Side-chain preferences of a nanobody against Campylobacter acyl carrier protein

The target was acyl carrier protein from Campylobacter: MSEAQILLSDIGRDDISEQELNLLDDGIIDSVDIIALVAAMQSRYGKDLDAKFLSAENFQSIAALNNMIKNAYGV

The starting binder was a nanobody of 122 residues: QVQLQESGGGSVQAGGSLKLSCAASGRTSSILSIGWFRQAPGQDREFVATINRGGRTEYADSVKGRFTISRDNAKNTGYLQMNSLKPEDTAVYYCAALARDSEDPGILVFYWGQGTQVTVSS

This is the structural model for those sequences.
Amino acid sequence: MSEAQILLSDIGRDDISEQELNLLDDGIIDSVDIIALVAAMQSRYGKDLDAKFLSAENFQSIAALNNMIKNAYGV
Amino acid sequence: QVQLQESGGGSVQAGGSLKLSCAASGRTSSILSIGWFRQAPGQDREFVATINRGGRTEYADSVKGRFTISRDNAKNTGYLQMNSLKPEDTAVYYCAALARDSEDPGILVFYWGQGTQVTVSS
Repeated sequence: MSEAQILLSDIGRDDISEQELNLLDDGIIDSVDIIALVAAMQSRYGKDLDAKFLSAENFQSIAALNNMIKNAYGV
Repeated sequence: QVQLQESGGGSVQAGGSLKLSCAASGRTSSILSIGWFRQAPGQDREFVATINRGGRTEYADSVKGRFTISRDNAKNTGYLQMNSLKPEDTAVYYCAALARDSEDPGILVFYWGQGTQVTVSS
């Protein structure tokens, strides 16, 4: 499983498909999920997500989440 | 900009209850969710609970069944009812809000309160 898939599973969202490209825009995830993901990232990687990564684009797909995680945490 | 002000912290014996409030002001229409985090001395900040404008909630496992988050949209205020408090709940509790940026709504911003101390003695 990718890092994003692990985090989504940790917040109870293992229902999300890798093929979805507009998670936030289509209402598949919402601001509750974003806060839960950011908290899960802090818990898993030991530091806060840098504010520069907080864009809606970064939360639109599993691929976008994985790219953000790589850039923010080096994984 | 959004400003957050916490209140309701204090000291209580184990088994007791407290209710925290978080009053939001400024561009409150941009707020997507209000939440609570806590930080004990020497530990990382920990997620507690969040609620969006539609009333959907999420809680950390450590507080489920004991804490209830709610909001009053007319007052732009979030609340955290904390019941069955334990010494492990001792921390500074921070209100947080996730909002869209006013100039670029594709950018998301966290706003933080200054924190309120909750102390639970055995």

The site centred on a target helix that presented Ser31, Val32, Ile34, Ile35, Val38 and Ala39, a largely hydrophobic surface with the acidic Asp30 and Asp33 at one end. The binder's CDR1 met target Ser31, CDR2 covered Val32 and the acids, and framework phenylalanines lay against Ile35. CDR3 reached across the helix to the target's stretch from Leu54 to Ala56. Numbering is sequential along each chain and follows no antibody scheme.

Every structure and every effect on binding described here was predicted by computation, and none was measured. Each variant was a single mutation of the working design, meaning the best design up to that point.

The first variant changed leucine 108 to phenylalanine in CDR3. The leucine had touched target Ile34, Leu54 and Ser55, with its backbone hydrogen bonded to that of Leu54. The predicted interaction with the target benefited, and this became the working design. The phenylalanine kept those contacts and also reached target Leu24 and Ala56, while binder Ile107 settled against Ser55. The broader ring probably filled this hydrophobic patch more completely.

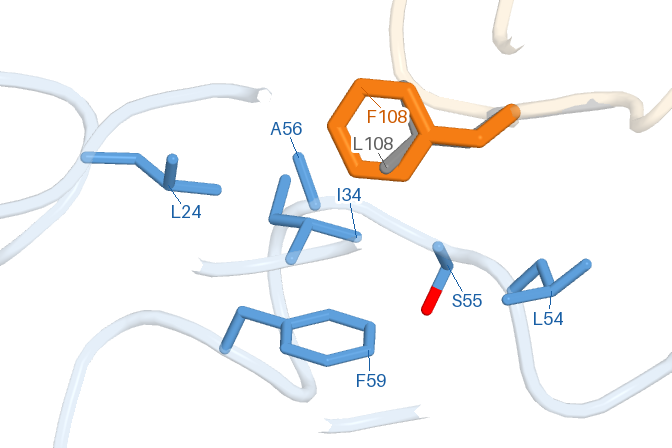
Leucine 108 to phenylalanine, with the old side chain in gray, the new one in orange, and target residues including Leu24, Ile34 and Leu54 in blue. The close-ups each come from a single predicted structure, whose polar contacts are dashed; the discussion ignores those that don't recur across predictions.

Nearby in CDR3 came glycine 106 to asparagine. The glycine had formed a main-chain hydrogen bond with target Ala56. Introducing asparagine raised the computed affinity, and the mutation was carried forward. The same hydrogen bond remained and nothing was added, so the contacts did not explain the gain. One possibility is that replacing the very flexible glycine helped hold the loop in its bound shape.

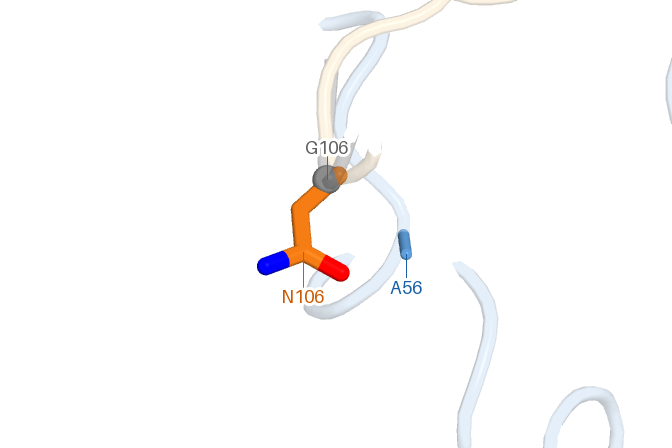
Glycine 106 to asparagine, beside target Ala56.

Phenylalanine 110 to valine altered a CDR3 residue that had rested on target Ile35, Val38 and Leu54. With valine, the modelled affinity fell steeply, and the phenylalanine stayed. Valine only grazed Leu54. Elsewhere, binder Ser33 lost its hydrogen bond to target Ser31, binder Arg45 its salt bridge to Asp48, and binder Phe47 its contact with Ile35. The short side chain apparently could not span the patch, and the wider losses suggested that the ring helped seat the whole nanobody.

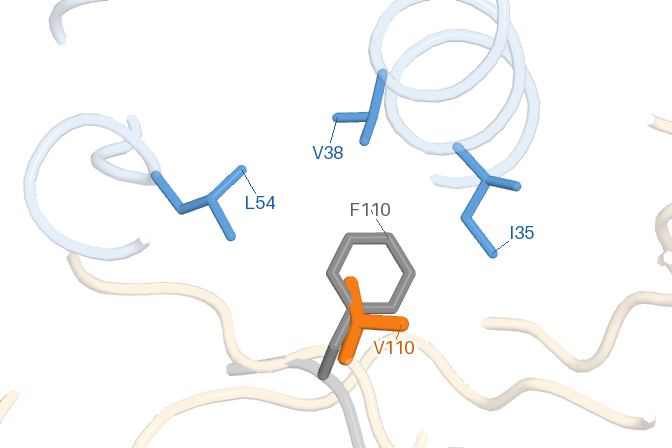
Phenylalanine 110 to valine, with target Ile35, Val38 and Leu54.

Phenylalanine 110 to tryptophan put a larger ring in place of the one touching target Ile35, Val38 and Leu54. Predicted affinity stood about level with that of the working design, which was retained. Of those partners the tryptophan kept only Ile35, and binder Leu98 came away from target Ser31. Set beside valine, this suggested that aromatic bulk mattered here more than the exact contacts.

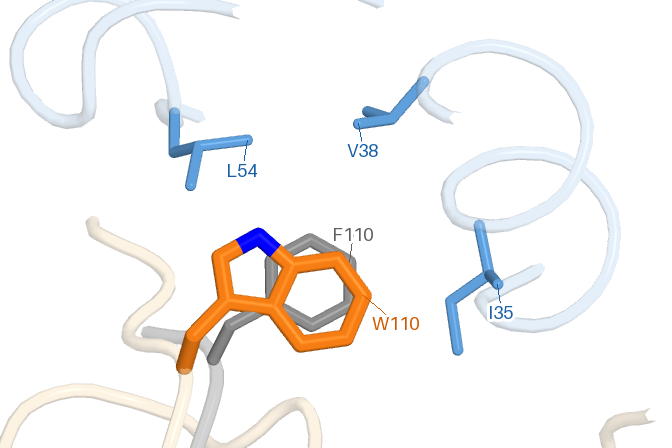
Phenylalanine 110 to tryptophan, with target Ile35, Val38 and Leu54.

In CDR1, leucine 32 to aspartate replaced a side chain that lay against target Ser31. In the calculations this appeared to compromise binding, and it was dropped. The aspartate scarcely reached Ser31. Lost packing was a likely cause, and a negative charge may also have been unwelcome near the acidic end of the target helix.

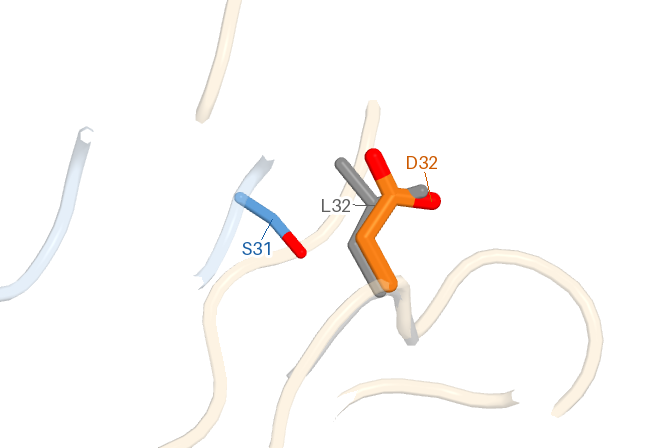
Leucine 32 to aspartate, beside target Ser31.

Phenylalanine 108 to aspartate exchanged the ring that contacted target Leu24, Ile34, Leu54, Ser55 and Ala56 for a small acid. This seemed to hurt predicted binding severely, and the ring was kept. The variant could not be placed reliably on the target, so there were no new contacts to interpret. A carboxylate is costly to strip of water, and this mostly nonpolar patch presumably offered little in return.

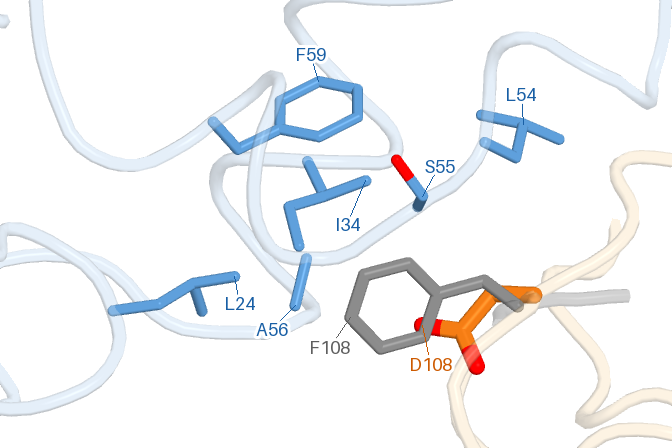
Phenylalanine 108 to aspartate, with target residues including Leu24, Ile34 and Leu54.

Phenylalanine 108 to tryptophan enlarged the same ring, which had sat among target Leu24, Ile34 and Leu54 to Ala56. The modelled interaction suffered badly, and the working design stood. Tryptophan retained all of the phenylalanine's contacts and even reached target Phe59, although binder Ile107 lost touch with Ser55. Those contacts hardly accounted for so large a drop. The indole may have been too big to fit without straining the loop, and touching more of the target need not mean fitting it better.

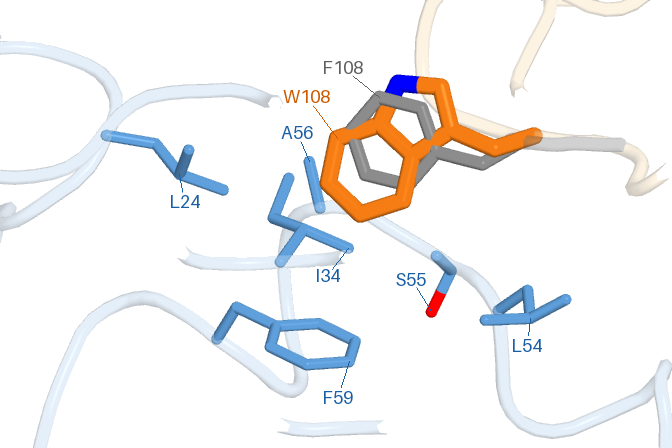
Phenylalanine 108 to tryptophan, with target residues including Leu24, Ile34, Leu54 and Phe59.

Next was asparagine 106 to tyrosine, where the asparagine had met target Ala56 only through the backbone. Introducing tyrosine left the expected affinity about the same, so asparagine remained. The tyrosine preserved the hydrogen bond and also leaned on Ala56, but that added contact seemed to be worth little.

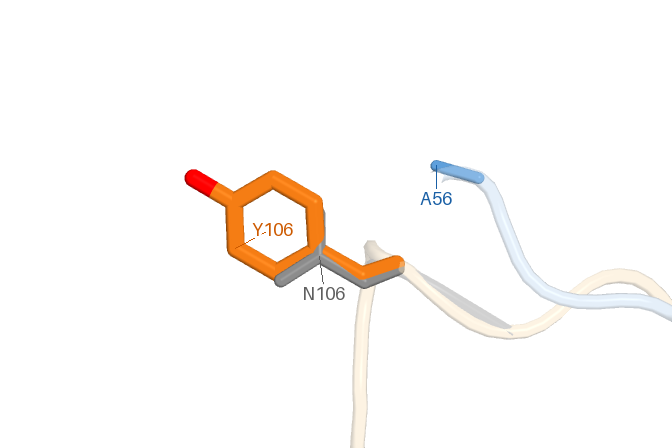
Asparagine 106 to tyrosine, beside target Ala56.

Arginine 56 to glycine removed a CDR2 side chain that had lain against target Asp30 and Val32 and formed salt bridges with Asp30 and Asp33, while sitting near the like charge of target Arg13. With glycine, predicted affinity fell sharply, and the arginine was kept. The salt bridges vanished, only a faint contact with Val32 survived, and binder Glu58 now sat close to the similarly negative target Asp33. The arginine's pairing with the acids probably far outweighed any repulsion from Arg13.

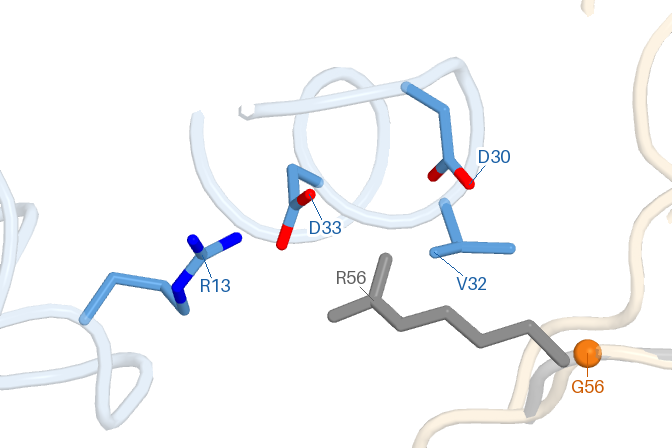
Arginine 56 to glycine, with target Arg13, Asp30, Val32 and Asp33.

Also in CDR2, threonine 50 to isoleucine changed a residue in contact with target Val32 and Ile35. Computed affinity afterwards stood far below that of the working design, and the mutation was discarded. Isoleucine touched the same residues, so the contacts gave no explanation. Although its partners were hydrophobic, the space may have been too tight for a larger side chain, or the hydroxyl may have had a structural role.

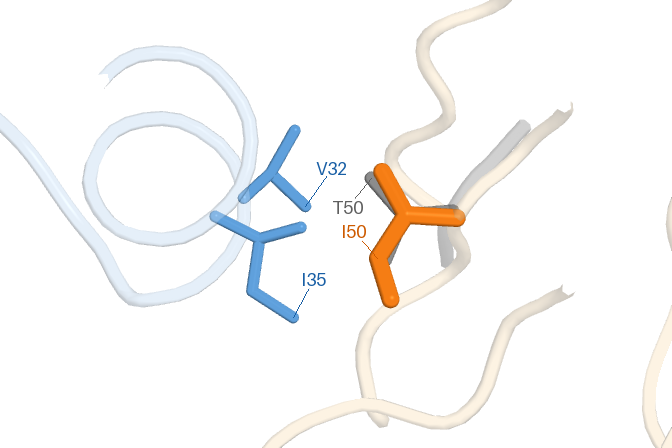
Threonine 50 to isoleucine, with target Val32 and Ile35.

Glutamate 58 to methionine replaced a CDR2 residue that had only brushed target Ile11 and Val32. By prediction it appeared to boost binding, and it joined Phe108 and Asn106 in the working design. The methionine lay against target Val32 and Ala36. A flexible nonpolar chain probably suited that face of the helix, and removing a negative charge from the vicinity of target Asp33 may have helped too. This variant could not separate the two effects.

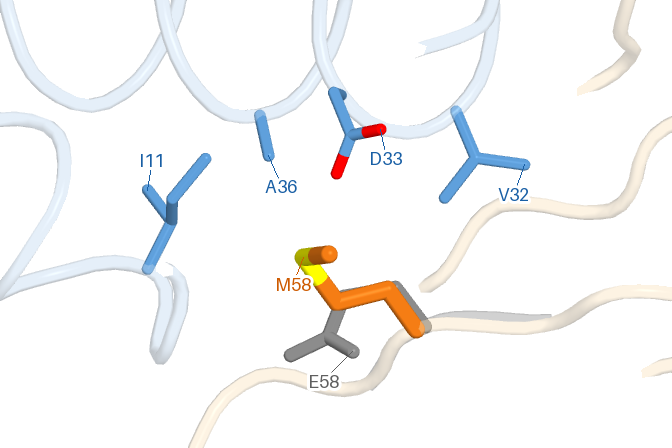
Glutamate 58 to methionine, with target Ile11, Val32, Asp33 and Ala36.

Asparagine 106 to glutamine lengthened the amide side chain of the residue whose backbone bonded to target Ala56. This seemed not to matter for modelled binding and was not adopted. Like tyrosine, glutamine kept the hydrogen bond and added some packing against Ala56, again suggesting that the main chain made the useful contact.

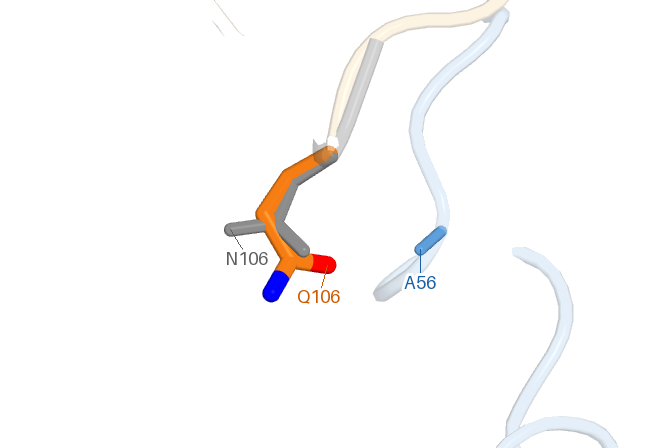
Asparagine 106 to glutamine, beside target Ala56.

In CDR1, serine 33 to leucine replaced a residue that had both touched and hydrogen bonded to target Ser31. The predicted interaction suffered greatly, and the serine stayed. Leucine contacted Ser31 and Ile35 but lost the hydrogen bond, while binder Leu98 parted from target Ser31 and binder Ile107 from Ser55. The likely cost was a missing polar bond together with bulk that disturbed the surrounding fit.

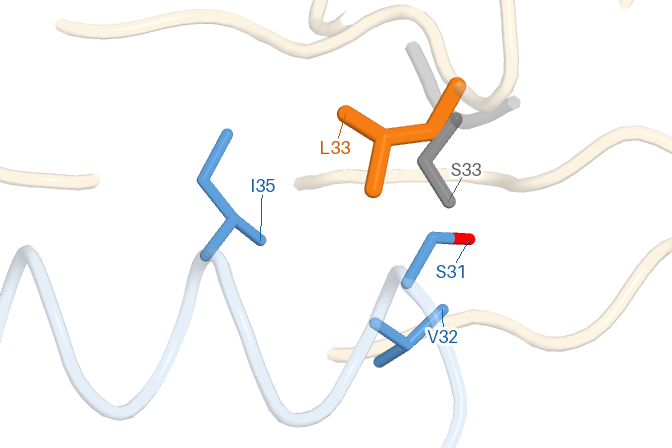
Serine 33 to leucine, with target Ser31, Val32 and Ile35.

Asparagine 106 to leucine put an aliphatic side chain at the backbone link to target Ala56. Introducing leucine kept the computed affinity roughly where it was, and the working design did not change. The hydrogen bond persisted, and the leucine rested against Ala56. With amide, aromatic and aliphatic residues all faring alike, the earlier gain at this position looked more like a benefit of replacing glycine than anything particular to asparagine.

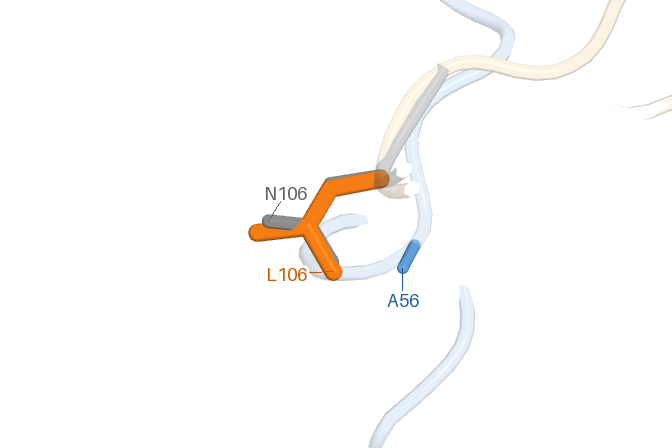
Asparagine 106 to leucine, beside target Ala56.

Phenylalanine 108 to leucine restored the starting residue in place of the ring spanning target Leu24, Ile34 and Leu54 to Ala56. With leucine back, predicted affinity fell, and phenylalanine was retained. The contacts with Leu24 and Ala56 disappeared, as did that of binder Ile107 with Ser55. A new hydrogen bond from binder Asn106 to the backbone of target Glu57 evidently did not compensate. The reversal supported the idea that the ring's reach was useful.

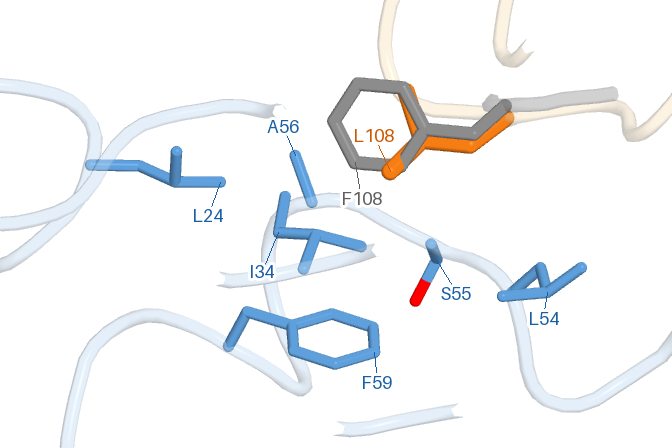
Phenylalanine 108 to leucine, with target residues including Leu24, Ile34, Leu54 and Ala56.

Threonine 57 to proline changed a CDR2 residue that had made only glancing contact with target Val32. Expected affinity stood about level with that of the working design, so threonine remained. Proline made no lasting contact with the target, and binder Arg56 lost its packing against Asp30 while keeping its salt bridges. The position was probably peripheral enough to tolerate the change.

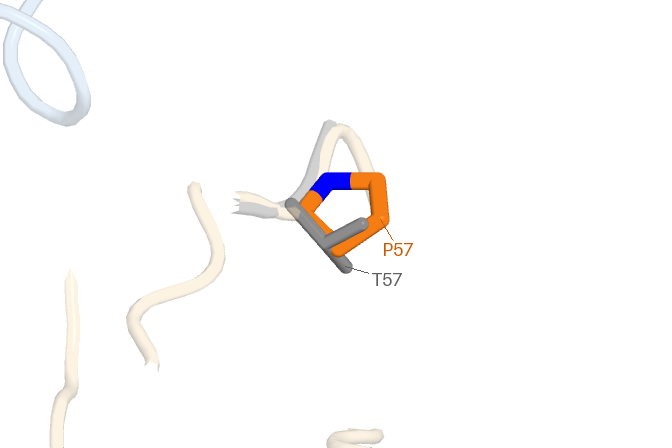
Threonine 57 to proline, with no target residue near enough to be drawn.

Phenylalanine 108 to isoleucine placed a beta-branched side chain where the ring had touched target Leu24, Ile34 and Leu54 to Ala56. In the model this appeared to compromise binding heavily, and it was not kept. Isoleucine held on to Leu54, Ser55 and Ala56, including the backbone bond, but lost both Leu24 and Ile34. Binder Asn106 gained hydrogen bonds to the backbone of target Ala56 and Glu57. Since leucine had kept Ile34 and cost less, bridging to that helix may have been an important part of this residue's role.

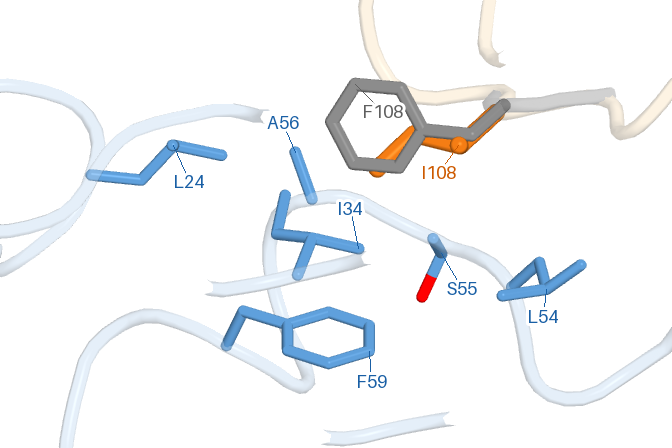
Phenylalanine 108 to isoleucine, with target residues including Leu24, Ile34 and Leu54.

Threonine 50 to tyrosine brought an aromatic ring to the position touching target Val32 and Ile35. It seemed to hurt computed binding badly, and threonine stayed. Tyrosine kept only Ile35, and packing was also lost between binder Ser33 and target Ser31, binder Arg56 and Val32, and binder Phe110 and Val38. Losses across all the CDRs suggested that the ring wedged the surfaces apart.

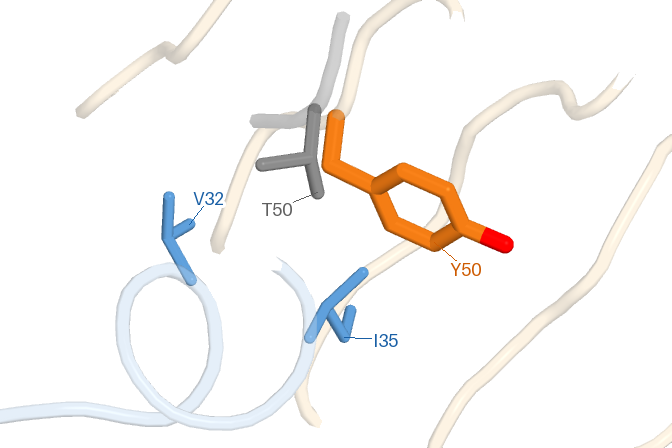
Threonine 50 to tyrosine, with target Val32 and Ile35.

Threonine 50 to serine trimmed a methyl group from the same residue, which had lain against target Val32 and Ile35. The predicted interaction was essentially unaffected, and the working design was left as it was. Serine kept Ile35 and gave up Val32. Taken with isoleucine and tyrosine, this pointed to a need for a small side chain, perhaps one bearing a hydroxyl.

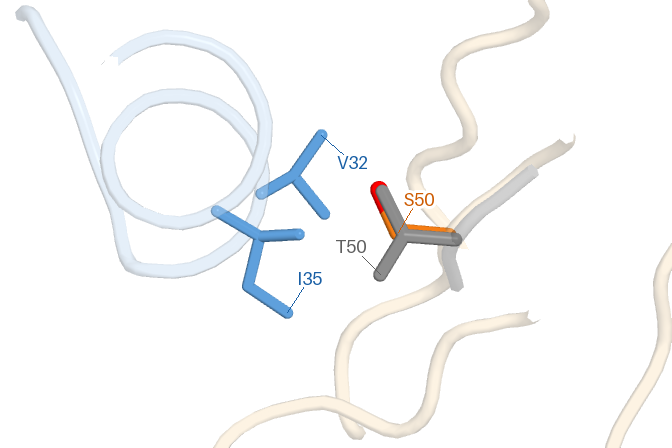
Threonine 50 to serine, with target Val32 and Ile35.

The best design overall combined leucine 108 to phenylalanine, glycine 106 to asparagine and glutamate 58 to methionine. It was predicted to bind far better than the starting nanobody, and its interface was modelled with confidence.

Its sequence was: QVQLQESGGGSVQAGGSLKLSCAASGRTSSILSIGWFRQAPGQDREFVATINRGGRTMYADSVKGRFTISRDNAKNTGYLQMNSLKPEDTAVYYCAALARDSEDPNIFVFYWGQGTQVTVSS

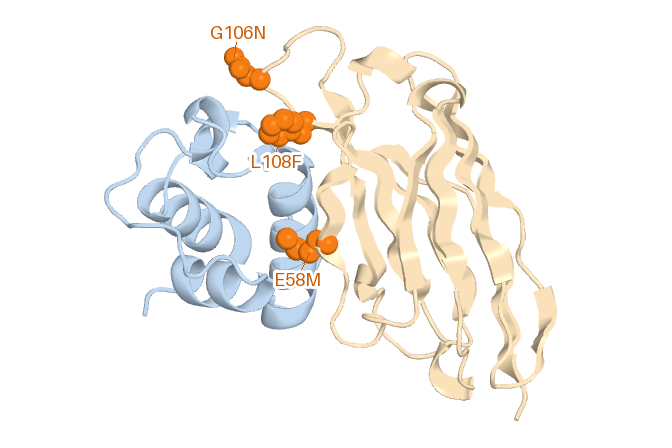
The whole final complex, with the target in pale blue, the binder in pale orange, and the side chains that differ from the start as orange spheres.

Against this target, the predictions favored a binder that covered the hydrophobic helix with side chains of well-matched size and answered its acidic end with a positive charge. In CDR3 that meant phenylalanine at 108, linking target Leu24 and Ile34 to the stretch around Leu54, and a large aromatic at 110 over Ile35. Position 106 did about equally well with every replacement for glycine that was tried. In CDR2 the predictions favored arginine at 56 for target Asp30 and Asp33, methionine over glutamate at 58 for Val32 and Ala36, and a small threonine or serine at 50. In CDR1 they favored leucine at 32 and a hydrogen-bonding serine at 33 against target Ser31. Binder Phe37, Arg45, Phe47, Asn52, Leu98 and Ile107 also lined the interface, but their preferences went untested.

The predictions argued against aspartate at binder positions 32 and 108, extra bulk at 33 and 50, shrinking the side chain at 110, and removing the arginine at 56. At 108 they also disfavored both the smaller aliphatic residues and the larger tryptophan, so hydrophobic character appeared to help only when the shape fitted as well.